The target is a transcriptional regulator from Flavobacteriales, possibly just one domain of it.

Target sequence: MALVEKLGVHLENREQLAPVAARILSYIILTGKKGSTFEDLVTILCASKSTISTHLNHLQDLNKIQYFTKVGDRKKVFYHKKRYHNSAYG

Starting nanobody, numbered sequentially like the target: QVQLQESGGGLVQAGGSLRLSCTYSGQRSSIFSLGWFRQAPGKERETVATIFILGGAAQYADAVKGRFTISRDNAKDTVYLEMNSLKPEDTAVYYCASPVIERGERPTLNWGQGTQVTVSS

A model of the two together, with the target as the first chain:
């Protein structure tokens, strides 16, 4: 998972994100359309639930991520919102 | 498989210091992050500090900010937890853990065996 960390360092600097937020975003980007659940983020980041929740809320407020619910499951699955995808012609 | 081994625990007076070590080994491990956790008697395990191995950035629980420092020495495959200004409430078994994601679809944590830290008043 060196790629997660390399992208995380880049996002931290480019987007001026807190280190944890940058790694959350990096991981979510690299999981692609599968997305990531809250529990998986807590595990992969080795951080507290409260820390992960705080940074997820921040990333949502910045419009960097969103979530959907899997069929038959109440768990949120977080995914990356593409910053420059003008869906008006897409 | 990544294997984790903690060391450096012991008995110390309040206000004292200890340095814990977590050495990781095994197949050429892809370590993204490593966390220190602790579990006091009768309490749930809680996160203490996290380090991102490549970049070296760290995150701390509020209870230990300014007193504990997590660091790494990538040449020795070792992460340290330097604990200063220790308080009796820091008494716990301290564990290091690292996520395993290359083999499974869901991440899981690989845990060390723990090291006891006891802070006497």

All structures and binding effects here were predicted by computer, not measured in a laboratory.

The first candidate, bearing Thr50Lys and Gln59Val, was predicted to stick far worse than the starting nanobody, which remained the template. In the binder's CDR2, Thr50 had hydrogen-bonded to the backbone of target Cys46, while Gln59 lay against target Val20 and Thr51. A long, charged lysine may not have fitted, but no reliable complex emerged to separate the two mutations.

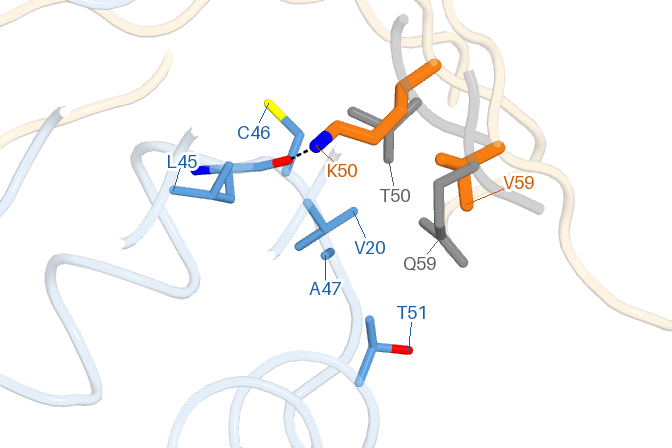
Thr50Lys and Gln59Val near target Val20, Cys46 and Thr51, with old side chains in gray, new ones in orange and target residues in blue. Only one of the repeated predictions is pictured each time, with dashes for its possible hydrogen bonds; the discussion ignores those that don't recur across predictions.

The Ser33Ile and Pro107Tyr variant was judged far worse in predicted binding. Ser33, in CDR1, had hydrogen-bonded to the backbone of target Ile44, and Pro107, in CDR3, had rested on target Asp40, Thr43 and Ile44. Both replacements were bulkier and could have crowded this surface, though their placement was uncertain.

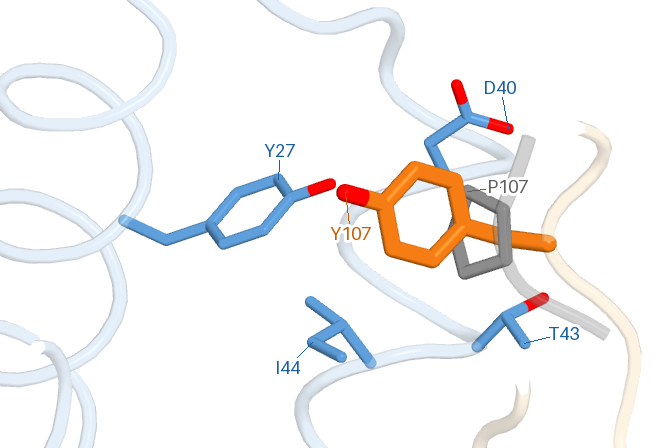
Pro107Tyr, overlaid on the earlier pose, beside target Asp40, Thr43 and Ile44.

When Ser30Ala, Phe32Tyr and Leu109Ile were modeled together, the complex was strongly destabilized. Binder position 30 still grazed target Met1, and position 109 still met target Thr43. Tyr32 kept most of phenylalanine's partners but lost target Leu45. Its added hydroxyl may have suited that largely oily patch poorly, although it was never tested alone.

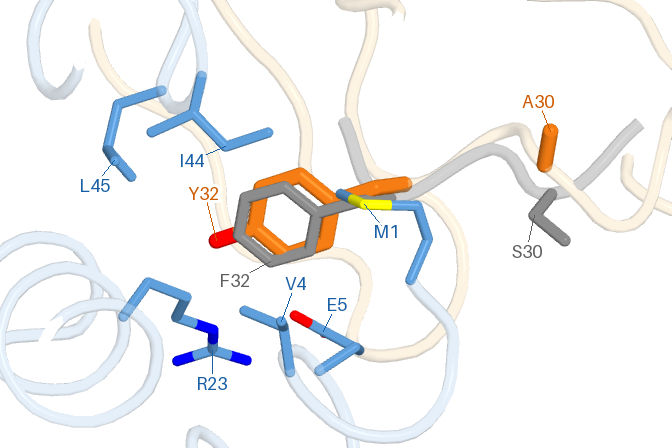
Phe32Tyr and Ser30Ala with target Met1, Val4, Glu5, Arg23, Ile44 and Leu45.

The binder bearing Ile53Val was predicted to hold the target better, and became the template. Neither side chain at this CDR2 position touched the target consistently, and binder Arg106 stopped pressing against target Asp40. The contacts did not explain the gain.

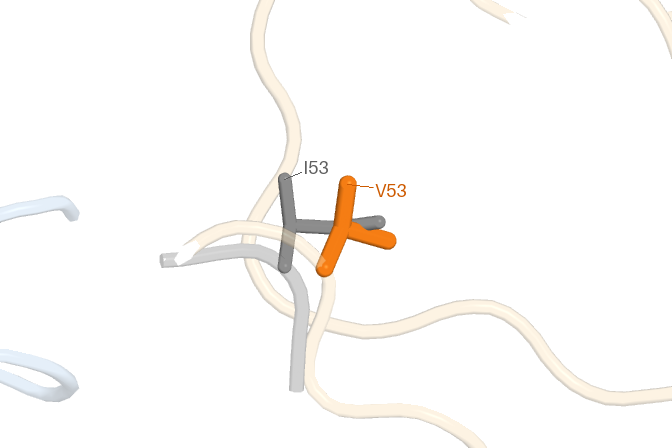
Ile53Val, with no target residue close enough to draw.

The Ser33Leu variant was rated far below the template in computed binding. Leucine's side chain could not supply serine's hydrogen bond to the backbone of target Ile44, and no dependable binding arrangement was found.

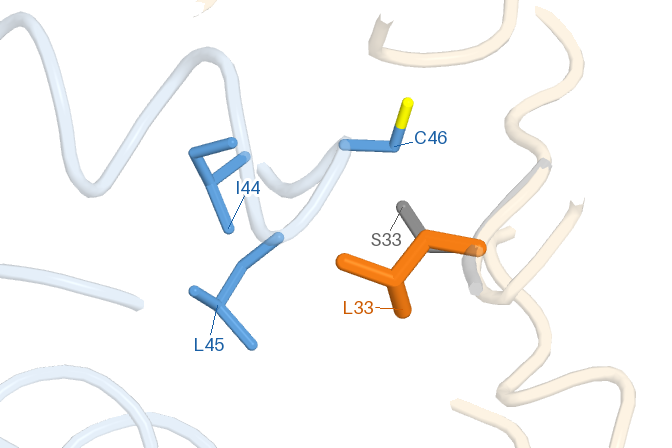
Ser33Leu, overlaid on the earlier pose, near target Ile44, Leu45 and Cys46.

When Ser33Leu was modeled alongside Glu105Arg and Thr108Tyr, the complex was stabilized, and all three entered the template. Leu33 now nestled against target Leu45 and Cys46, a good hydrophobic match. The hydrogen bond to the Cys46 backbone passed from binder Thr50 to framework Thr47, while binder Phe52 and Leu54 picked up contacts with target Glu5. In CDR3, position 105 stayed clear of the target and position 108 only brushed target Thr43. Since leucine alone had fared badly, one or both CDR3 mutations apparently supported it indirectly.

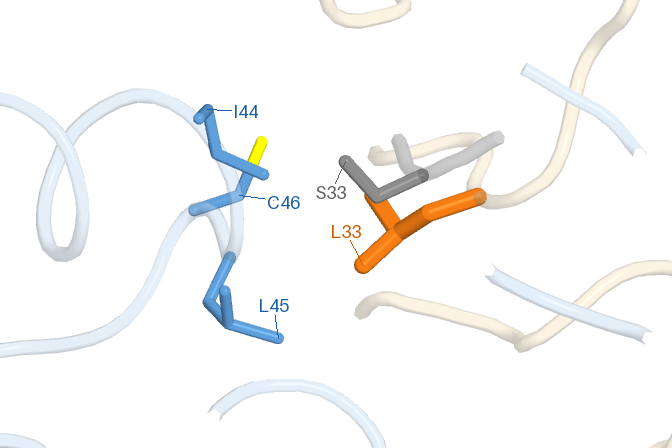
Ser33Leu beside target Ile44, Leu45 and Cys46.

The binder with Phe52Leu was expected to stick far worse than the new template. The CDR2 ring had spanned target Glu5, Pro19, Val20, Arg23 and Leu45, whereas leucine reached only Arg23. Being hydrophobic was apparently not enough without the broad aromatic face.

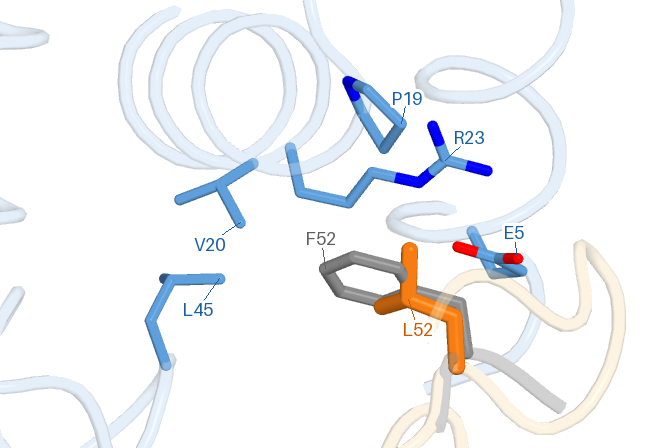
Phe52Leu among target Glu5, Pro19, Val20, Arg23 and Leu45.

The Thr50Gln and Pro99Glu candidate was judged much weaker in predicted binding, and gave no trustworthy complex. Binder Thr50 had been skimming target Leu45 and Cys46, while Pro99, in CDR3, sat on target Ile44. Longer polar side chains plausibly clashed with this nonpolar stretch, but either mutation could have been responsible.

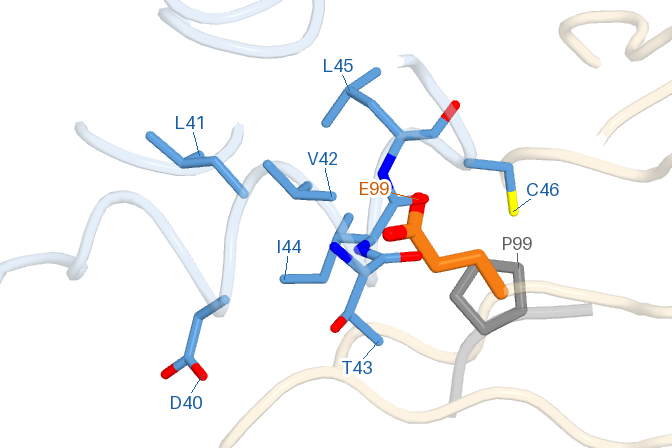
Pro99Glu, overlaid on the earlier pose, by the target stretch from Asp40 to Cys46.

Modeling Leu33Asp severely destabilized the complex. Aspartate gave up target Leu45 and Cys46, touched target Met1 instead, and brought its negative charge close to target Glu5. Next door, binder Phe32 lost target Val4, Glu5 and Arg23. Thr50 regained its hydrogen bond to Cys46, but that probably could not offset the repulsion and lost packing.

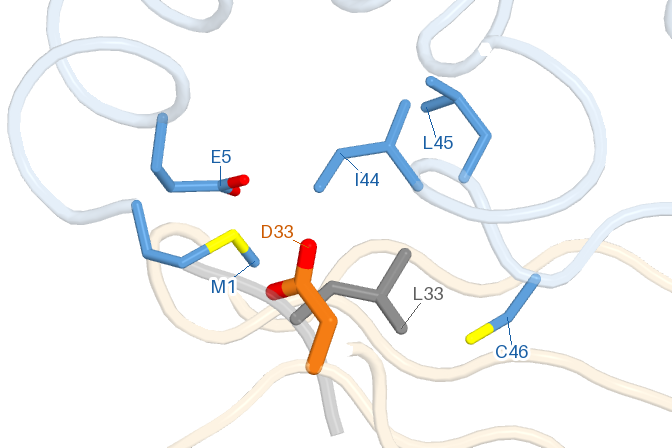
Leu33Asp with target Met1, Glu5, Leu45 and Cys46.

The binder bearing Ser29Thr was predicted to stick about as well as the template, and was not kept. This CDR1 serine had no consistent partner, and threonine merely grazed target Ala2. An extra methyl group at the rim seemed to matter little.

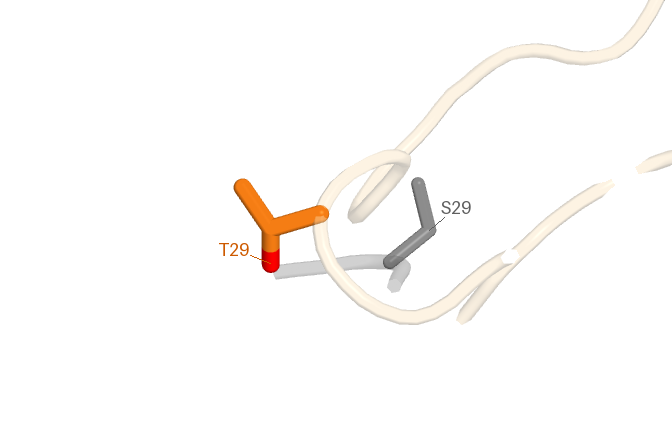
Ser29Thr, with no target residue within drawing range.

The Arg28Lys and Ala58Thr variant was judged better in computed binding, and became the template. Neither position, in CDR1 and CDR2 respectively, engaged the target steadily before or after, and binder Phe32 lost its contact with target Arg23. An effect on loop shape was conceivable, but the contacts offered no explanation.

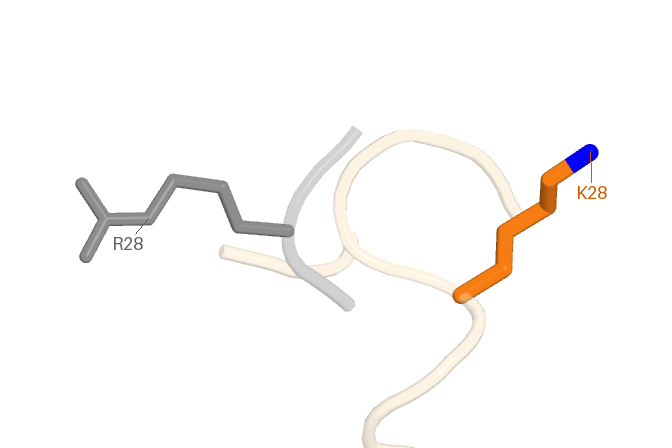
Arg28Lys, with the old binder overlaid on the new pose and no target residue near enough to show.

When Phe52Glu was modeled, the complex became far less stable. Glutamate formed a salt bridge with target Arg23, but it also sat near the like-charged target Glu5 and abandoned Pro19, Val20 and Leu45. Binder Ala57 came away from Pro19 too. As with leucine, holding on to Arg23 apparently could not replace the ring's coverage.

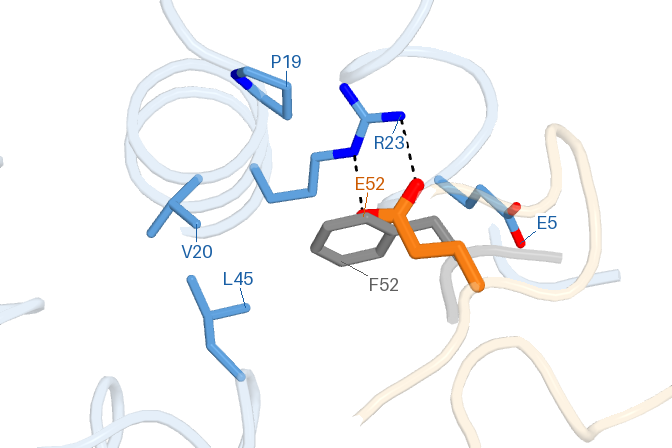
Phe52Glu among target Glu5, Pro19, Val20, Arg23 and Leu45.

The binder carrying Gly55Thr was expected to grip far less well. Glycine's backbone had hydrogen-bonded to target Glu5. Threonine still bonded to Glu5, but neighboring binder Leu54 lost its own backbone bond there, along with its contacts to target Lys6 and Val9. Glycine allows backbone angles that threonine resists, so this CDR2 turn may have been distorted.

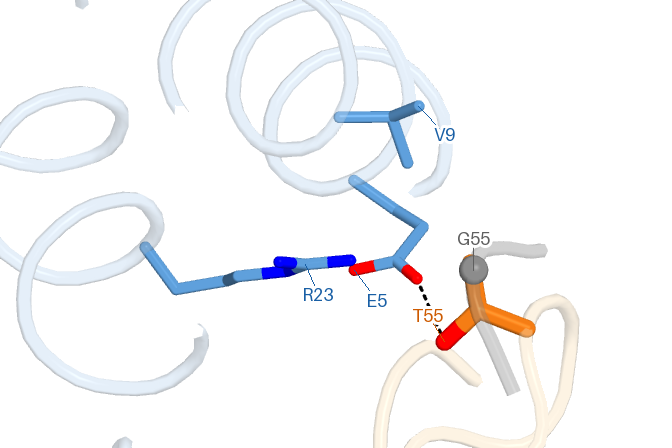
Gly55Thr near target Glu5, Val9 and Arg23.

The Pro99Ala variant was rated far worse in predicted binding. Alanine still touched target Ile44, and the binder even gained contacts elsewhere, including Ile101 with target Val4 and Pro107 with target Tyr27. The contacts did not account for the drop, but proline's rigid ring may have been bracing CDR3.

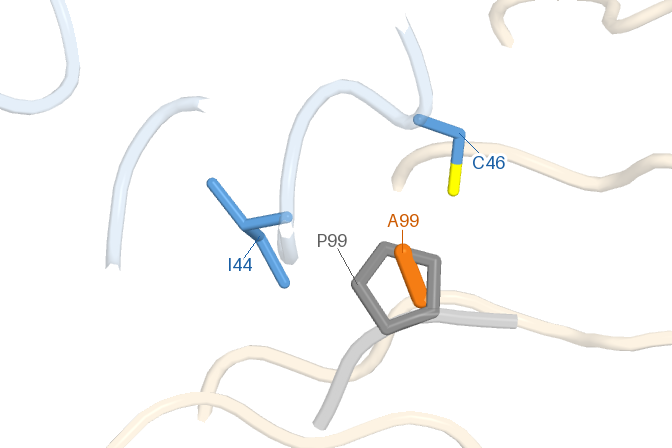
Pro99Ala beside target Ile44 and Cys46.

Modeled together, Leu34Thr, Val53Ile and Tyr108Thr destabilized the complex. Binder position 34 stayed off the target, position 53 now met target Met1 with either side chain, and position 108 still only brushed target Thr43. Two mutations undid earlier accepted ones, but the unchanged contacts singled out no cause.

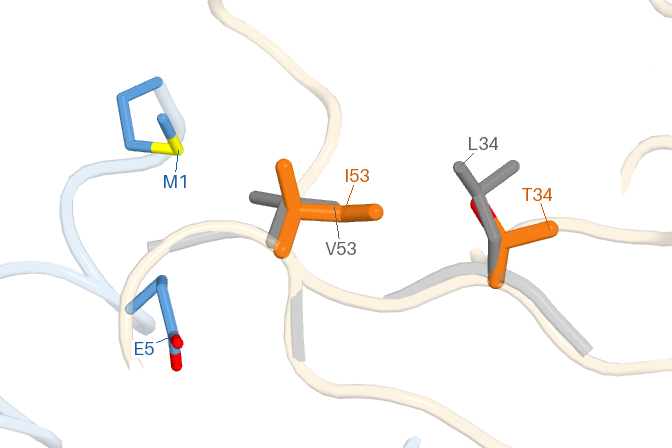
Val53Ile and Leu34Thr with target Met1 and Glu5.

The binder bearing Gly55Asp, Ala57Gly and Arg106Ser was predicted to stick far worse, with no credible bound structure. The mutations put an acid where Gly55 had bonded to target Glu5, removed the methyl group resting on target Pro19, and eliminated Arg106's salt bridge to target Asp40. Any of these could have outweighed moving a positive charge away from target Lys75.

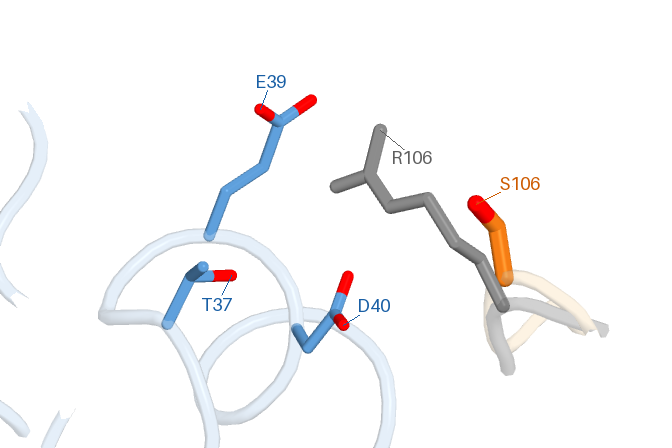
Arg106Ser, overlaid on the earlier pose, near target Thr37, Glu39 and Asp40.

The Tyr108Thr variant was judged far worse in computed binding, and could not be placed reliably on the target. Tyrosine had made only glancing contact with target Thr43, so its value may have lain in supporting CDR3 in the Leu33 background. Why this mutation fared worse alone than with Leu34Thr and Val53Ile was unclear.

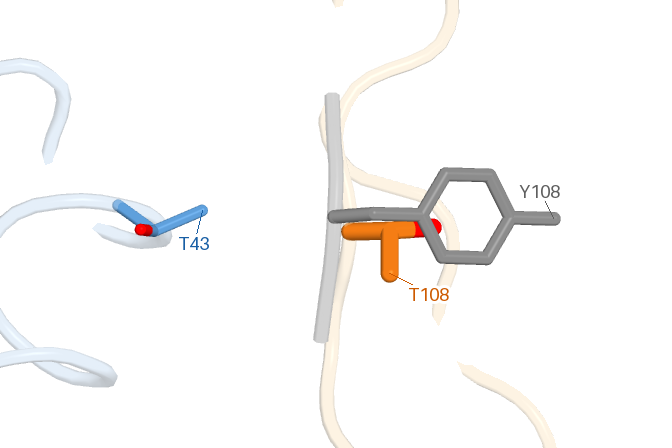
Tyr108Thr, overlaid on the earlier pose, beside target Thr43.

The best design overall carried Arg28Lys, Ser33Leu, Ile53Val, Ala58Thr, Glu105Arg and Thr108Tyr. It was predicted to bind far better than the starting nanobody, with a confidently modeled interface.

Final sequence: QVQLQESGGGLVQAGGSLRLSCTYSGQKSSIFLLGWFRQAPGKERETVATIFVLGGATQYADAVKGRFTISRDNAKDTVYLEMNSLKPEDTAVYYCASPVIERGRRPYLNWGQGTQVTVSS

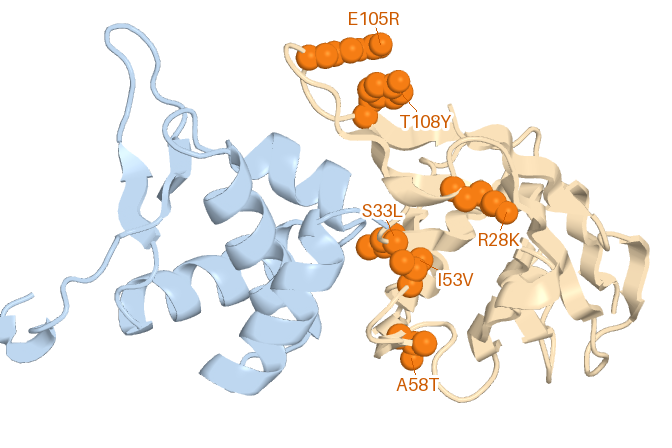
The whole final complex, with the target in pale blue, the binder in pale orange and the mutated side chains as orange spheres.

For this target, the predictions favored broad hydrophobic coverage. Binder Phe52 spanned target Pro19, Val20, Arg23 and Leu45, while binder Phe32 covered target Val4, Glu5 and Ile44. Leucine at binder position 33 suited target Leu45 and Cys46, but only once Arg105 and Tyr108 were present. Proline at 99 and tyrosine at 108 seemed worth keeping, perhaps for the shape they gave CDR3.

The polar anchors in the favored design were backbone hydrogen bonds from binder Leu54 and Gly55 to target Glu5, a bond from binder Thr47 to the target's Cys46 backbone, and binder Arg106's salt bridge to target Asp40. The predictions argued against acidic side chains near target Glu5, losing the ring at 52 and replacing glycine at 55. Long polar residues at 50 also looked unpromising, though they were tried only alongside other mutations.